Researcher: The target is a cytochrome c domain-containing protein from Actinomycetota: MRPHPLFAIAALLLAGACAGSPPPVPGADSGTADPVLVEGRGVWARSCSSCHAPDGSGGRGPSLRAMVERFPDSIDQMALVTEGRRGMPAFGGRYSDAEILAVVRYTREVLGTAPHPAGS

The starting antibody Fv, numbered sequentially along each chain, is: VH: EVQLVESGAEVKKPGSSVKVSCKASGGTSSSRTQSWVRQAPGQGLEWMGRIVRTPGLTRYAQKFQGRVTITADESTSTAYMELSSLRSEDTAVYYCARISGDSDFPTLAYWGQGTTVTVSS VL: QSALTQPASVSGSLGQSVTISCTGTSSNIGGYNSVSWYQQHPGKAPNLMIDDTTRASGVSNRFSGSKSGNTASLTISGLQAEDEADYYCSSYDSKSAIVFGGGTKLTVL

In silico complex, binder last:
């Protein structure tokens, strides 16, 4: 059998347990969630989490948990996402301004408020 | 490959305004971000502001906030920088500059030739 | 006062190496931001030499960039007469968006 069930199942379970889904928007379970943040989580899951990890802690791309500190003016973060940078694609041709605003808000308001502990 | 050509030199009186143009030609660049940088005689480079041309997101250096307006016209591939309430210390060369799709944001890969603006009475 | 500190001048002999420093803070260079380097000959527009630690297209391999902590460095090896110019570093800054160093005049002896 290929892939072997024990090896494949163990790898998938460990990866799934560690990676998880992107953090939910506050109020999602009660129907009070900000719809912009819900849209932002969707964009995040489709286009961002594979490089930055589902929780924004970093992977191939850097941690995004300290975006308010790095970009106090969120318009600079929007400009970065629109243009991309070396190693990160430009999203301005793929997403509308509203969608880019939504994911920028999601990173700032949901994924975290503390800087990464080391070397980020 | 992308070339930036700026409008010609200007001589202005204090209190007036200047509008410098920057036309892009050659190649196709996916980059939408263009900055304006000035350099007073014998001085260093000073960033004034930038536009992400589509959708028109602007950011201005605090020093110029309220006096500078950066705009773009995609139909002519031209960006503009307007500086109002001119004073003698605004005498400088004004550069437009763009990032490249291959460069890190916000690294300025392409530069115009510069526009000399002289403010004198 | 520039947000990024560069020496006002450096000099080196033909064929030697020089290093130009650019020191900032955690709000710019030390904040996980790219640092770019520009060469400017008298009367000319600046020209991109280094995009973070990568040479810009067409730039000689005699030019290299590095950074550590709050400091970036431009190293020019095998100095040639045409390397005599002003050099500026630049970075994103969390407070000021884009900042430049004060510039360094390189004299080739």
């Amino acid at each position: 059998m290929r892939p072997h069930p024990l090896f494949a199942i163990a790898a998938l379970l460990l990866a799934g347990a560690c990676a998880g889904s992107p953090p939910p928007v506050p109020g999602a379970d009660s129907g009070t969630a900000d719809p912009v943040l819900v849209e932002g989580r969707g964009v995040w899951a489709r286009s961002c989490s594979s490089c930055h990890a589902p929780d924004g802690s970093g992977g191939r791309g850097p941690s995004l948990r300290a975006m308010v500190e790095r970009f106090p003016d969120s318009i600079d973060q929007m400009a970065l996402v629109t243009e991309g940078r070396r190693g990160m694609p430009a999203f301005g041709g793929r997403y509308s301004d509203a969608e880019i605003l939504a994911v920028v808000r999601y990173t700032r308001e949901v994924l975290g408020t503390a800087p990464h502990p080391a070397g980020s | 490959e992308v070339q930036l050509v700026e409008s010609g030199a200007e001589v202005k009186k204090p209190g007036s305004s200047v509008k410098v143009s920057c036309k892009a030609s050659g190649g196709t660049s996916s980059s939408r971000t263009q900055s304006w940088v000035r350099q007073a005689p014998g001085q260093g480079l000073e960033w004034m502001g930038r536009i992400v041309r589509t959708p028109g997101l602007t950011r201005y250096a605090q020093k110029f906030q309220g006096r500078v307006t950066i705009t773009a016209d995609e139909s002519t591939s031209t960006a503009y920088m307007e500086l109002s309430s001119l004073r003698s210390e605004d005498t400088a060369v004004y550069y437009c500059a763009r990032i490249s799709g291959d460069s890190d944001f916000p690294t300025l890969a392409y530069w115009g030739q510069g526009t000399t603006v002289t403010v004198s009475s | 006062q520039s947000a990024l500190t560069q020496p006002a001048s450096v000099s080196g002999s033909l064929g030697q190496s020089v290093t130009i420093s650019c020191t900032g803070t955690s709000s710019n260079i030390g904040g996980y931001n790219s640092v770019s380097w520009y060469q400017q000959h008298p009367g000319k527009a600046p020209n991109l030499m280094i995009d973070d630690t990568t040479r810009a297209s067409g730039v000689s391999n005699r030019f290299s960039g590095s950074k550590s902590g709050n400091t970036a460095s431009l190293t020019i090896s095998g100095l040639q007469a045409e390397d005599e110019a002003d050099y500026y570093c630049s970075s994103y800054d969390s407070k000021s968006a884009i900042v430049f160093g004060g510039g360094t005049k390189l004299t080739v002896l």

Modeller: Every structure and effect described here comes from prediction, not measurement.

Researcher: The first mutant combines VH I99P with VL D51Y. The isoleucine rests on target E83, and the aspartate forms a salt bridge with target R86. How would you characterise the outcome?

Modeller: Severely impaired binding is predicted relative to the starting design, our template. No reliable binding arrangement emerges. Losing the salt bridge may matter, but the two substitutions cannot be separated here.

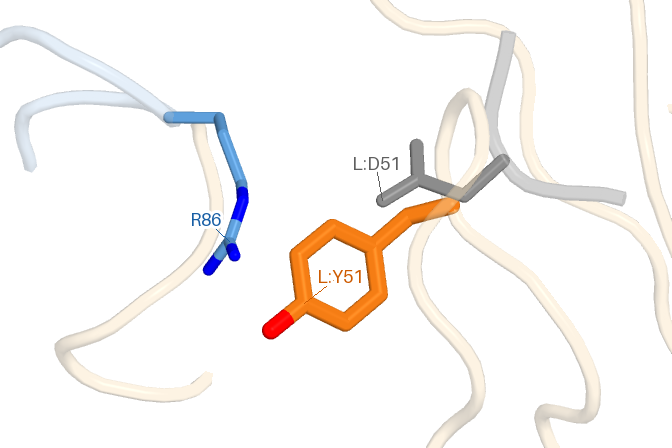
VL D51Y beside target R86, with the old side chain gray, the new one orange and the target blue. In every panel, a dashed line is a polar contact in that particular model; the text follows the consensus of the predictions, so the two can differ.

Researcher: VH L57 lies against target M78, VL D51 pairs with R86, and VL Y92 contacts F71 and hydrogen-bonds to D76. After VH L57F and VL D51Y/Y92F, how well does the antibody bind?

Modeller: Much less well, by prediction, and its placement is uncertain. Phenylalanine lacks the hydroxyl that reaches target D76, so polar contacts at two sites are probably lost together.

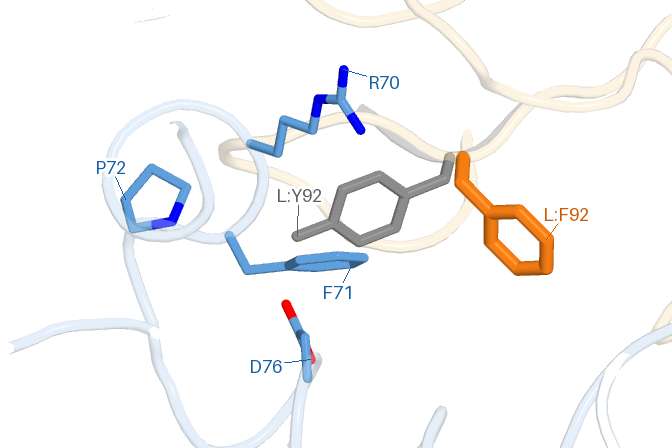
VL Y92F, overlaid on the template's pose, near target R70, F71, P72 and D76.

Researcher: VH S31 hydrogen-bonds to target E83, VH R59 pairs with D73 and D76, and VH D104 with R85 and R86. Is VH S31T/R59Y/D104N favourable or unfavourable?

Modeller: Strongly unfavourable in the prediction, with no dependable complex. Neutralising the partners of both an acidic and a basic target patch is a plausible cause.

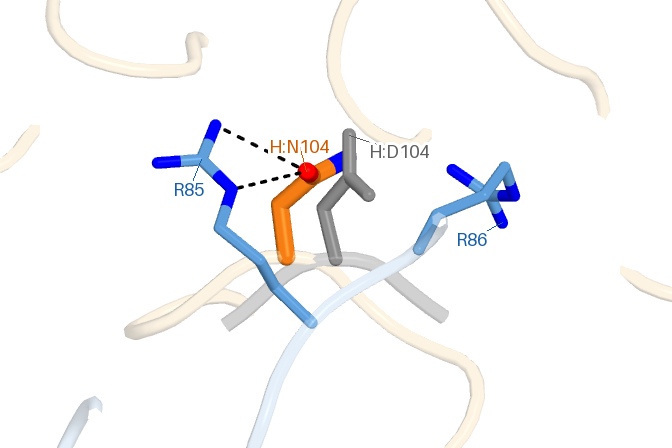
VH D104N beside target R85 and R86.

Researcher: VH R50 forms a salt bridge with target D76, VH P55 meets D97, and VL Y32 leans on R70. Would VH R50E/P55H with VL Y32L bind more weakly than the template, or more strongly?

Modeller: Far more weakly, as modelled. The new contacts are unresolved, though a glutamate facing target D76 could turn attraction into repulsion.

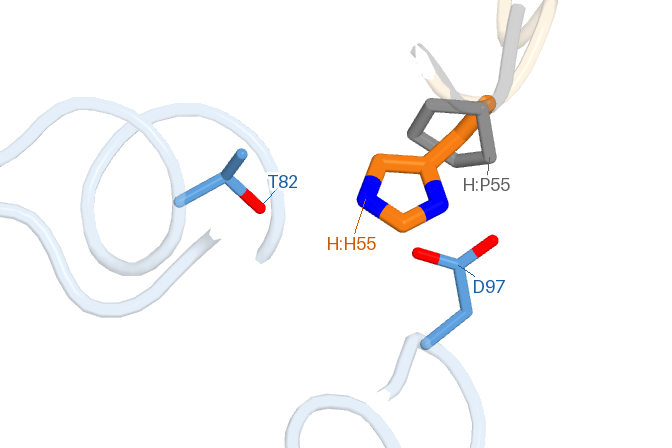
VH P55H, overlaid on the template's pose, near target T82 and D97.

Researcher: VH S103 only grazes target R85 and R86, while VL S94 sits against P72. What happens to affinity with VH S103R and VL S94F?

Modeller: Predicted affinity falls, and the geometry is too doubtful to read. An arginine near two target arginines may be repelled, or the phenylalanine may be too bulky.

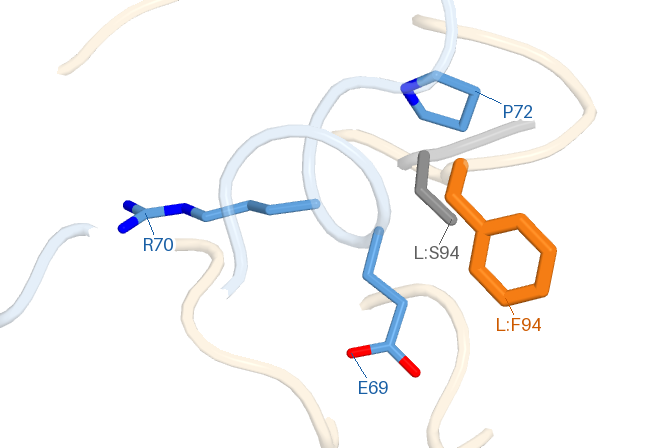
VL S94F near target E69, R70 and P72.

Researcher: VH S103G replaces that same serine, alongside VL N33D, where the asparagine has no consistent target contact. What is the binding outcome?

Modeller: Improved binding is predicted, and this mutant becomes the template. VH G103 makes main-chain hydrogen bonds with target E83 and R86, while VL D33 brushes R85 and R86. Elsewhere, VH R53 gains bonds to target G92 and D97, and VH D102 loses its bond to R86. Glycine's flexibility may let CDR-H3 fit the target backbone, and aspartate suits the basic patch, but neither earns sole credit.

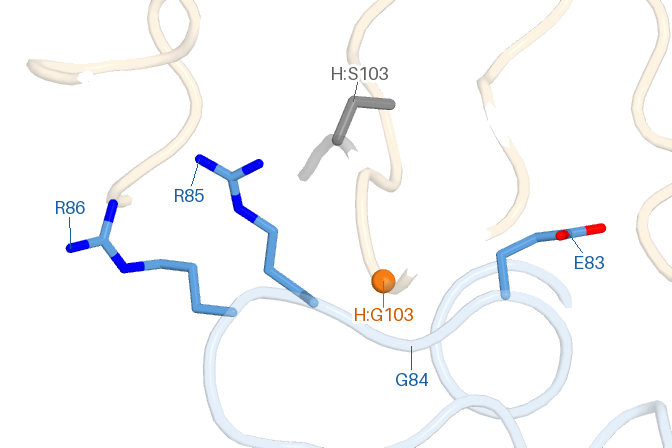
VH S103G, with the earlier binder overlaid on the new pose, beside target E83, G84, R85 and R86.

Researcher: VH R59 lies against target D73 and D76, forming salt bridges with both. How well does the antibody bind after VH R59A alone?

Modeller: Less well, the prediction suggests. Alanine only skims target D73 and I75, and VH S31 loses its hydrogen bond to E83. The acidic pair seems to need a long, positive side chain.

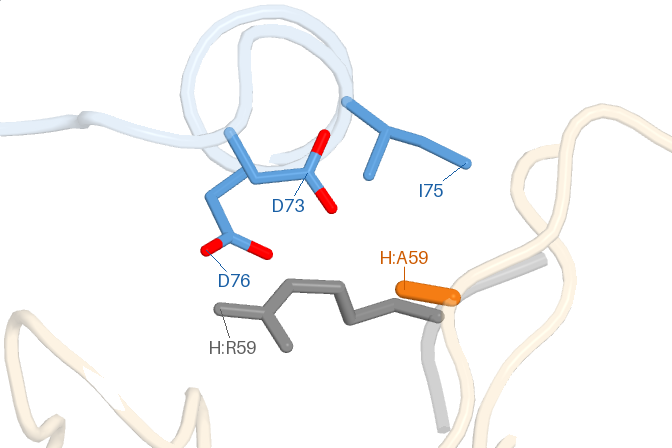
VH R59A near target D73, I75 and D76.

Researcher: VH G103 bonds to the target backbone, and VL D51 has no stable partner in this template. Is VH G103S with VL D51Y favourable or unfavourable?

Modeller: Unfavourable, as computed. Serine makes only glancing contact with target G84 and R85, as tyrosine does with R86. VH F105 loses its backbone bond to target G84, and VH R53 releases G92 and D97. Restoring serine may undo the loop's close fit, although tyrosine could contribute.

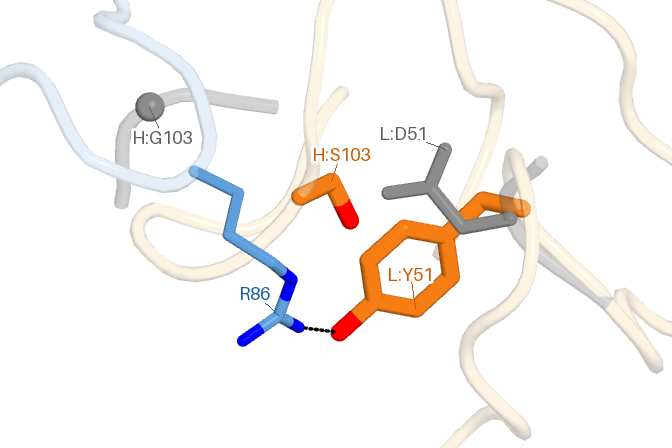
VH G103S and VL D51Y, with the earlier binder overlaid on the new pose, near target R86.

Researcher: Next is VH G103D with VL G31Y/D52N. Besides the VH glycine's bonds, the VL G31 backbone hydrogen-bonds to target R70, and VL D52 pairs with R86. What happens to affinity?

Modeller: It is expected to fall. VH D103 scarcely reaches target R85 and R86, VL Y31 rests against R70, and VL N52 has no lasting contact. The added negative charge apparently cannot offset the lost hydrogen bonds and salt bridge.

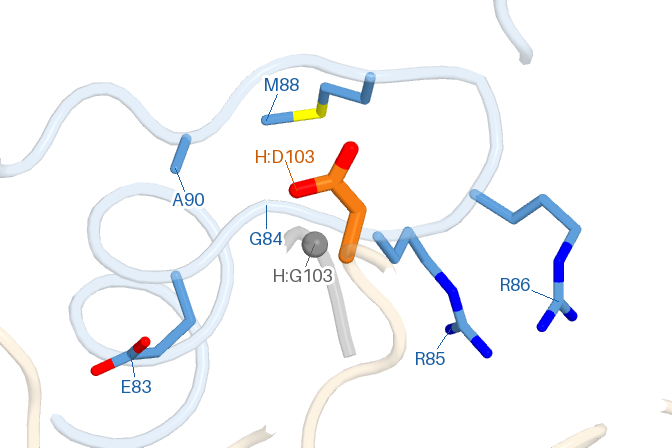
VH G103D among target E83, G84, R85, R86, M88 and A90.

Researcher: VH T58 just brushes target I75, while VH G103 holds the backbone of E83 and R86. How would you characterise VH T58I/G103R?

Modeller: Impaired binding is predicted. Isoleucine remains marginal at target I75, but the new arginine sits near R86, and VH F105 loses its bond to G84. Charge repulsion and a disturbed loop are likely contributors.

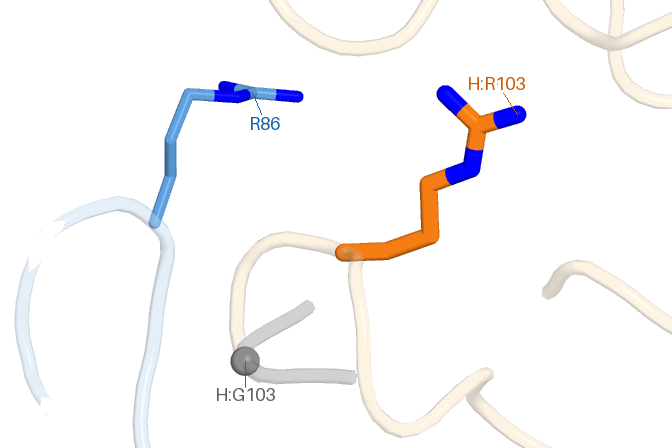
VH G103R, with the earlier binder overlaid on the new pose, beside target R86.

Researcher: VH R50 pairs with target D76, VH R59 with D73 and D76, and VL D33 lightly contacts R85 and R86. After VH R50A/R59H and VL D33I, how well does it bind?

Modeller: Far less well, by prediction, with no trustworthy placement. Removing both arginines probably leaves the target's acidic patch without charge partners.

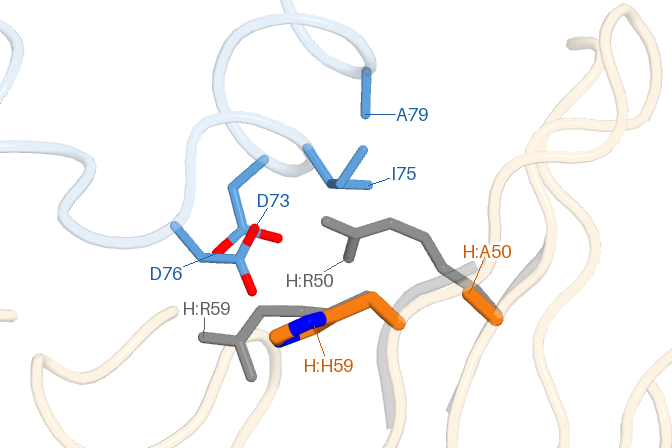
VH R50A/R59H, overlaid on the template's pose, near target D73, I75, D76 and A79.

Researcher: VL S94 now only skirts target E69, R70 and P72. Is VL S94W favourable or unfavourable?

Modeller: Unfavourable, as modelled. Tryptophan settles against target R70, but distant contacts shift: VH R32 and VH T54 gain some, while VH V52 leaves target T82 and VH R53 leaves G92 and D97. The large ring may tilt the antibody, so a local gain need not help the whole interface.

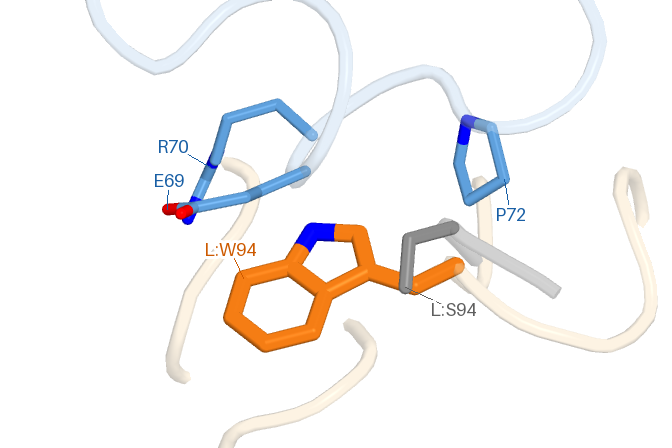
VL S94W near target E69, R70 and P72.

Researcher: VH R59H alone replaces the arginine that bridges target D73 and D76. Would it bind more weakly than the template, or more strongly?

Modeller: Much more weakly, according to the prediction, which finds no convincing arrangement. Histidine is shorter and mostly neutral, so it probably cannot keep those salt bridges. The contacts do not explain why it fares worse than alanine.

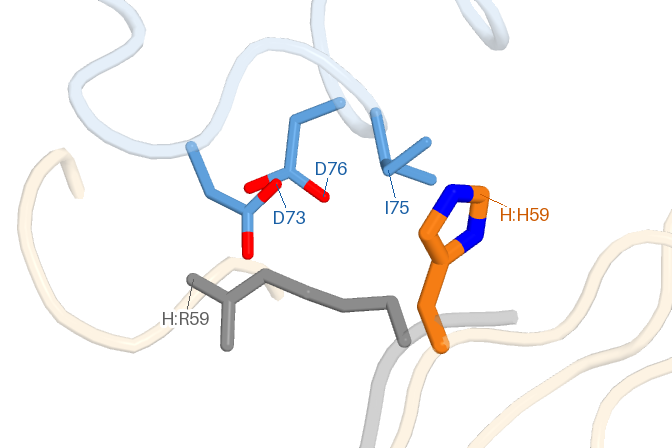
VH R59H, overlaid on the template's pose, near target D73, I75 and D76.

Researcher: VH I99 rests on target E83. What happens to affinity with VH I99P by itself?

Modeller: Predicted affinity rises, making this the template. Proline keeps the contact with target E83. VH R32 gains packing against target G92 and VH R50 against A79, although VH V52 leaves T82 and VH D104 approaches the like-charged E83. Proline may steady the base of CDR-H3. Its earlier showing could reflect the accompanying VL D51Y or the different template.

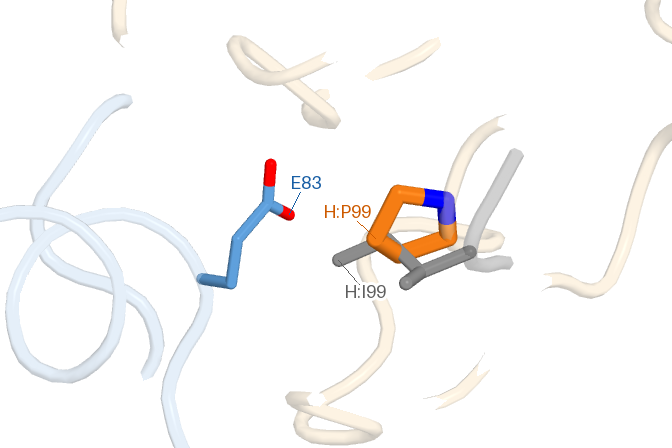
VH I99P beside target E83.

Researcher: VL D51 now forms a salt bridge with target R85, and VH G103 still bonds to E83 and R86. What is the outcome of VH G103H with VL D51Q?

Modeller: Greatly impaired binding is predicted. Histidine finds no regular partner, glutamine merely grazes target R86, and VH F105 loses its backbone bond to R85. New contacts from VH R32 and VH D104 apparently cannot make up for the missing backbone bonds and charge pair.

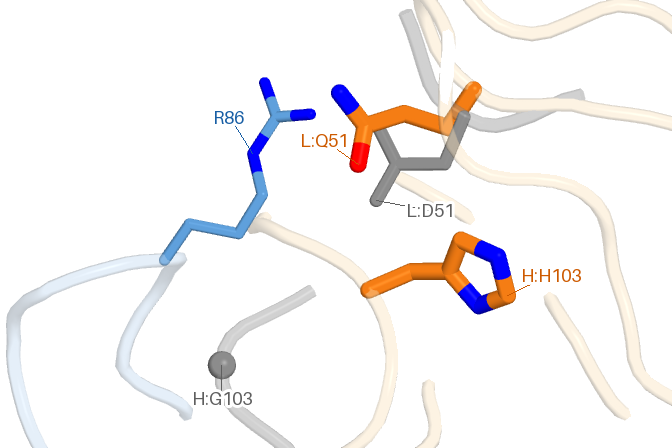
VH G103H and VL D51Q, with the earlier binder overlaid on the new pose, near target R86.

Researcher: VH R32 contacts target T82 and hydrogen-bonds to E83 and G92. VH V52 lies on target M78 and A79, and VH P55 has no persistent contact. Would VH R32K/V52I/P55I bind more weakly or more strongly?

Modeller: More strongly, by prediction, so it becomes the template. Lysine keeps the arginine's contacts and adds a salt bridge to target D97. Both isoleucines meet target M78, and VH I55 also reaches D97. VH F105 and VL Y32 gain contact with target F71, while VH S31 loses its bond to E83. Hydrophobic cover for the methionine and the extra charge pair may both help, but their shares are unknown.

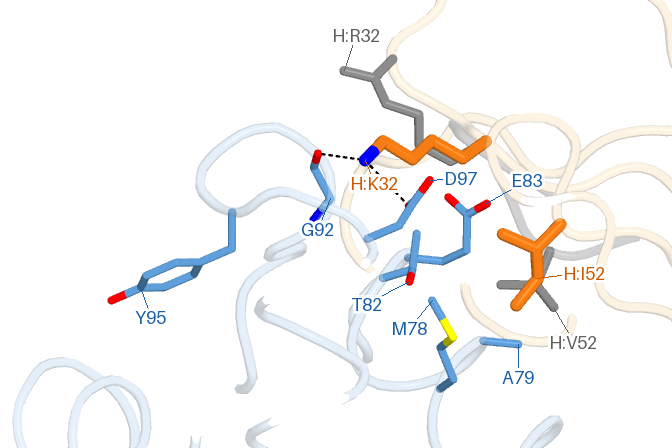
VH R32K/V52I among target M78, A79, T82, E83, G92, Y95 and D97.

Researcher: Which design ranks best overall?

Modeller: The one carrying VH R32K/V52I/P55I/I99P/S103G and VL N33D. Its interface is confidently modelled, and it is predicted to bind far better than the start: VH: EVQLVESGAEVKKPGSSVKVSCKASGGTSSSKTQSWVRQAPGQGLEWMGRIIRTIGLTRYAQKFQGRVTITADESTSTAYMELSSLRSEDTAVYYCARPSGDGDFPTLAYWGQGTTVTVSS VL: QSALTQPASVSGSLGQSVTISCTGTSSNIGGYDSVSWYQQHPGKAPNLMIDDTTRASGVSNRFSGSKSGNTASLTISGLQAEDEADYYCSSYDSKSAIVFGGGTKLTVL

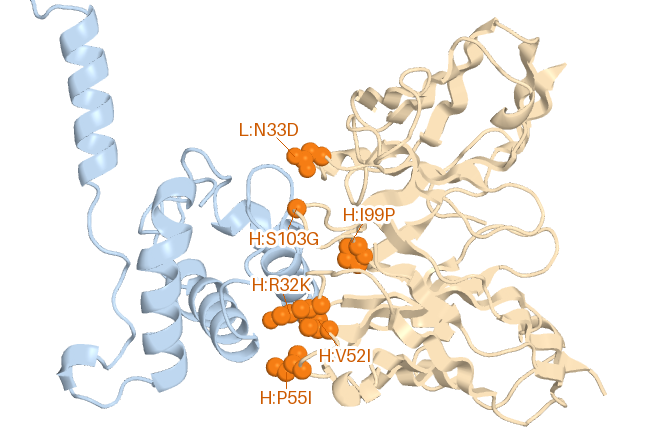
The whole final complex, with the target pale blue, the binder pale orange and side chains that differ from the start as orange spheres.

Researcher: What does this target want from a binder?

Modeller: The predictions favour matched charges: VH R50 and VH R59 at the target's D73 and D76 patch, VH K32 at D97, and aspartates at VL 33, 51 and 52 facing R85 and R86. They favour aliphatic side chains at VH 52 and 55 over target M78, and the aromatic VH F105, VL Y32 and VL Y92 around F71. Along target E83 to R86, the preferred design uses hydrogen bonds from VH T33, proline at VH 99 and glycine at VH 103.

Single substitutions support that proline and argue against replacing VH R59 or putting a large ring at VL 94. With less certainty, since the evidence comes from combined substitutions, the predictions also discourage adding a side chain at VH 103 or removing the acids that face the target's arginines.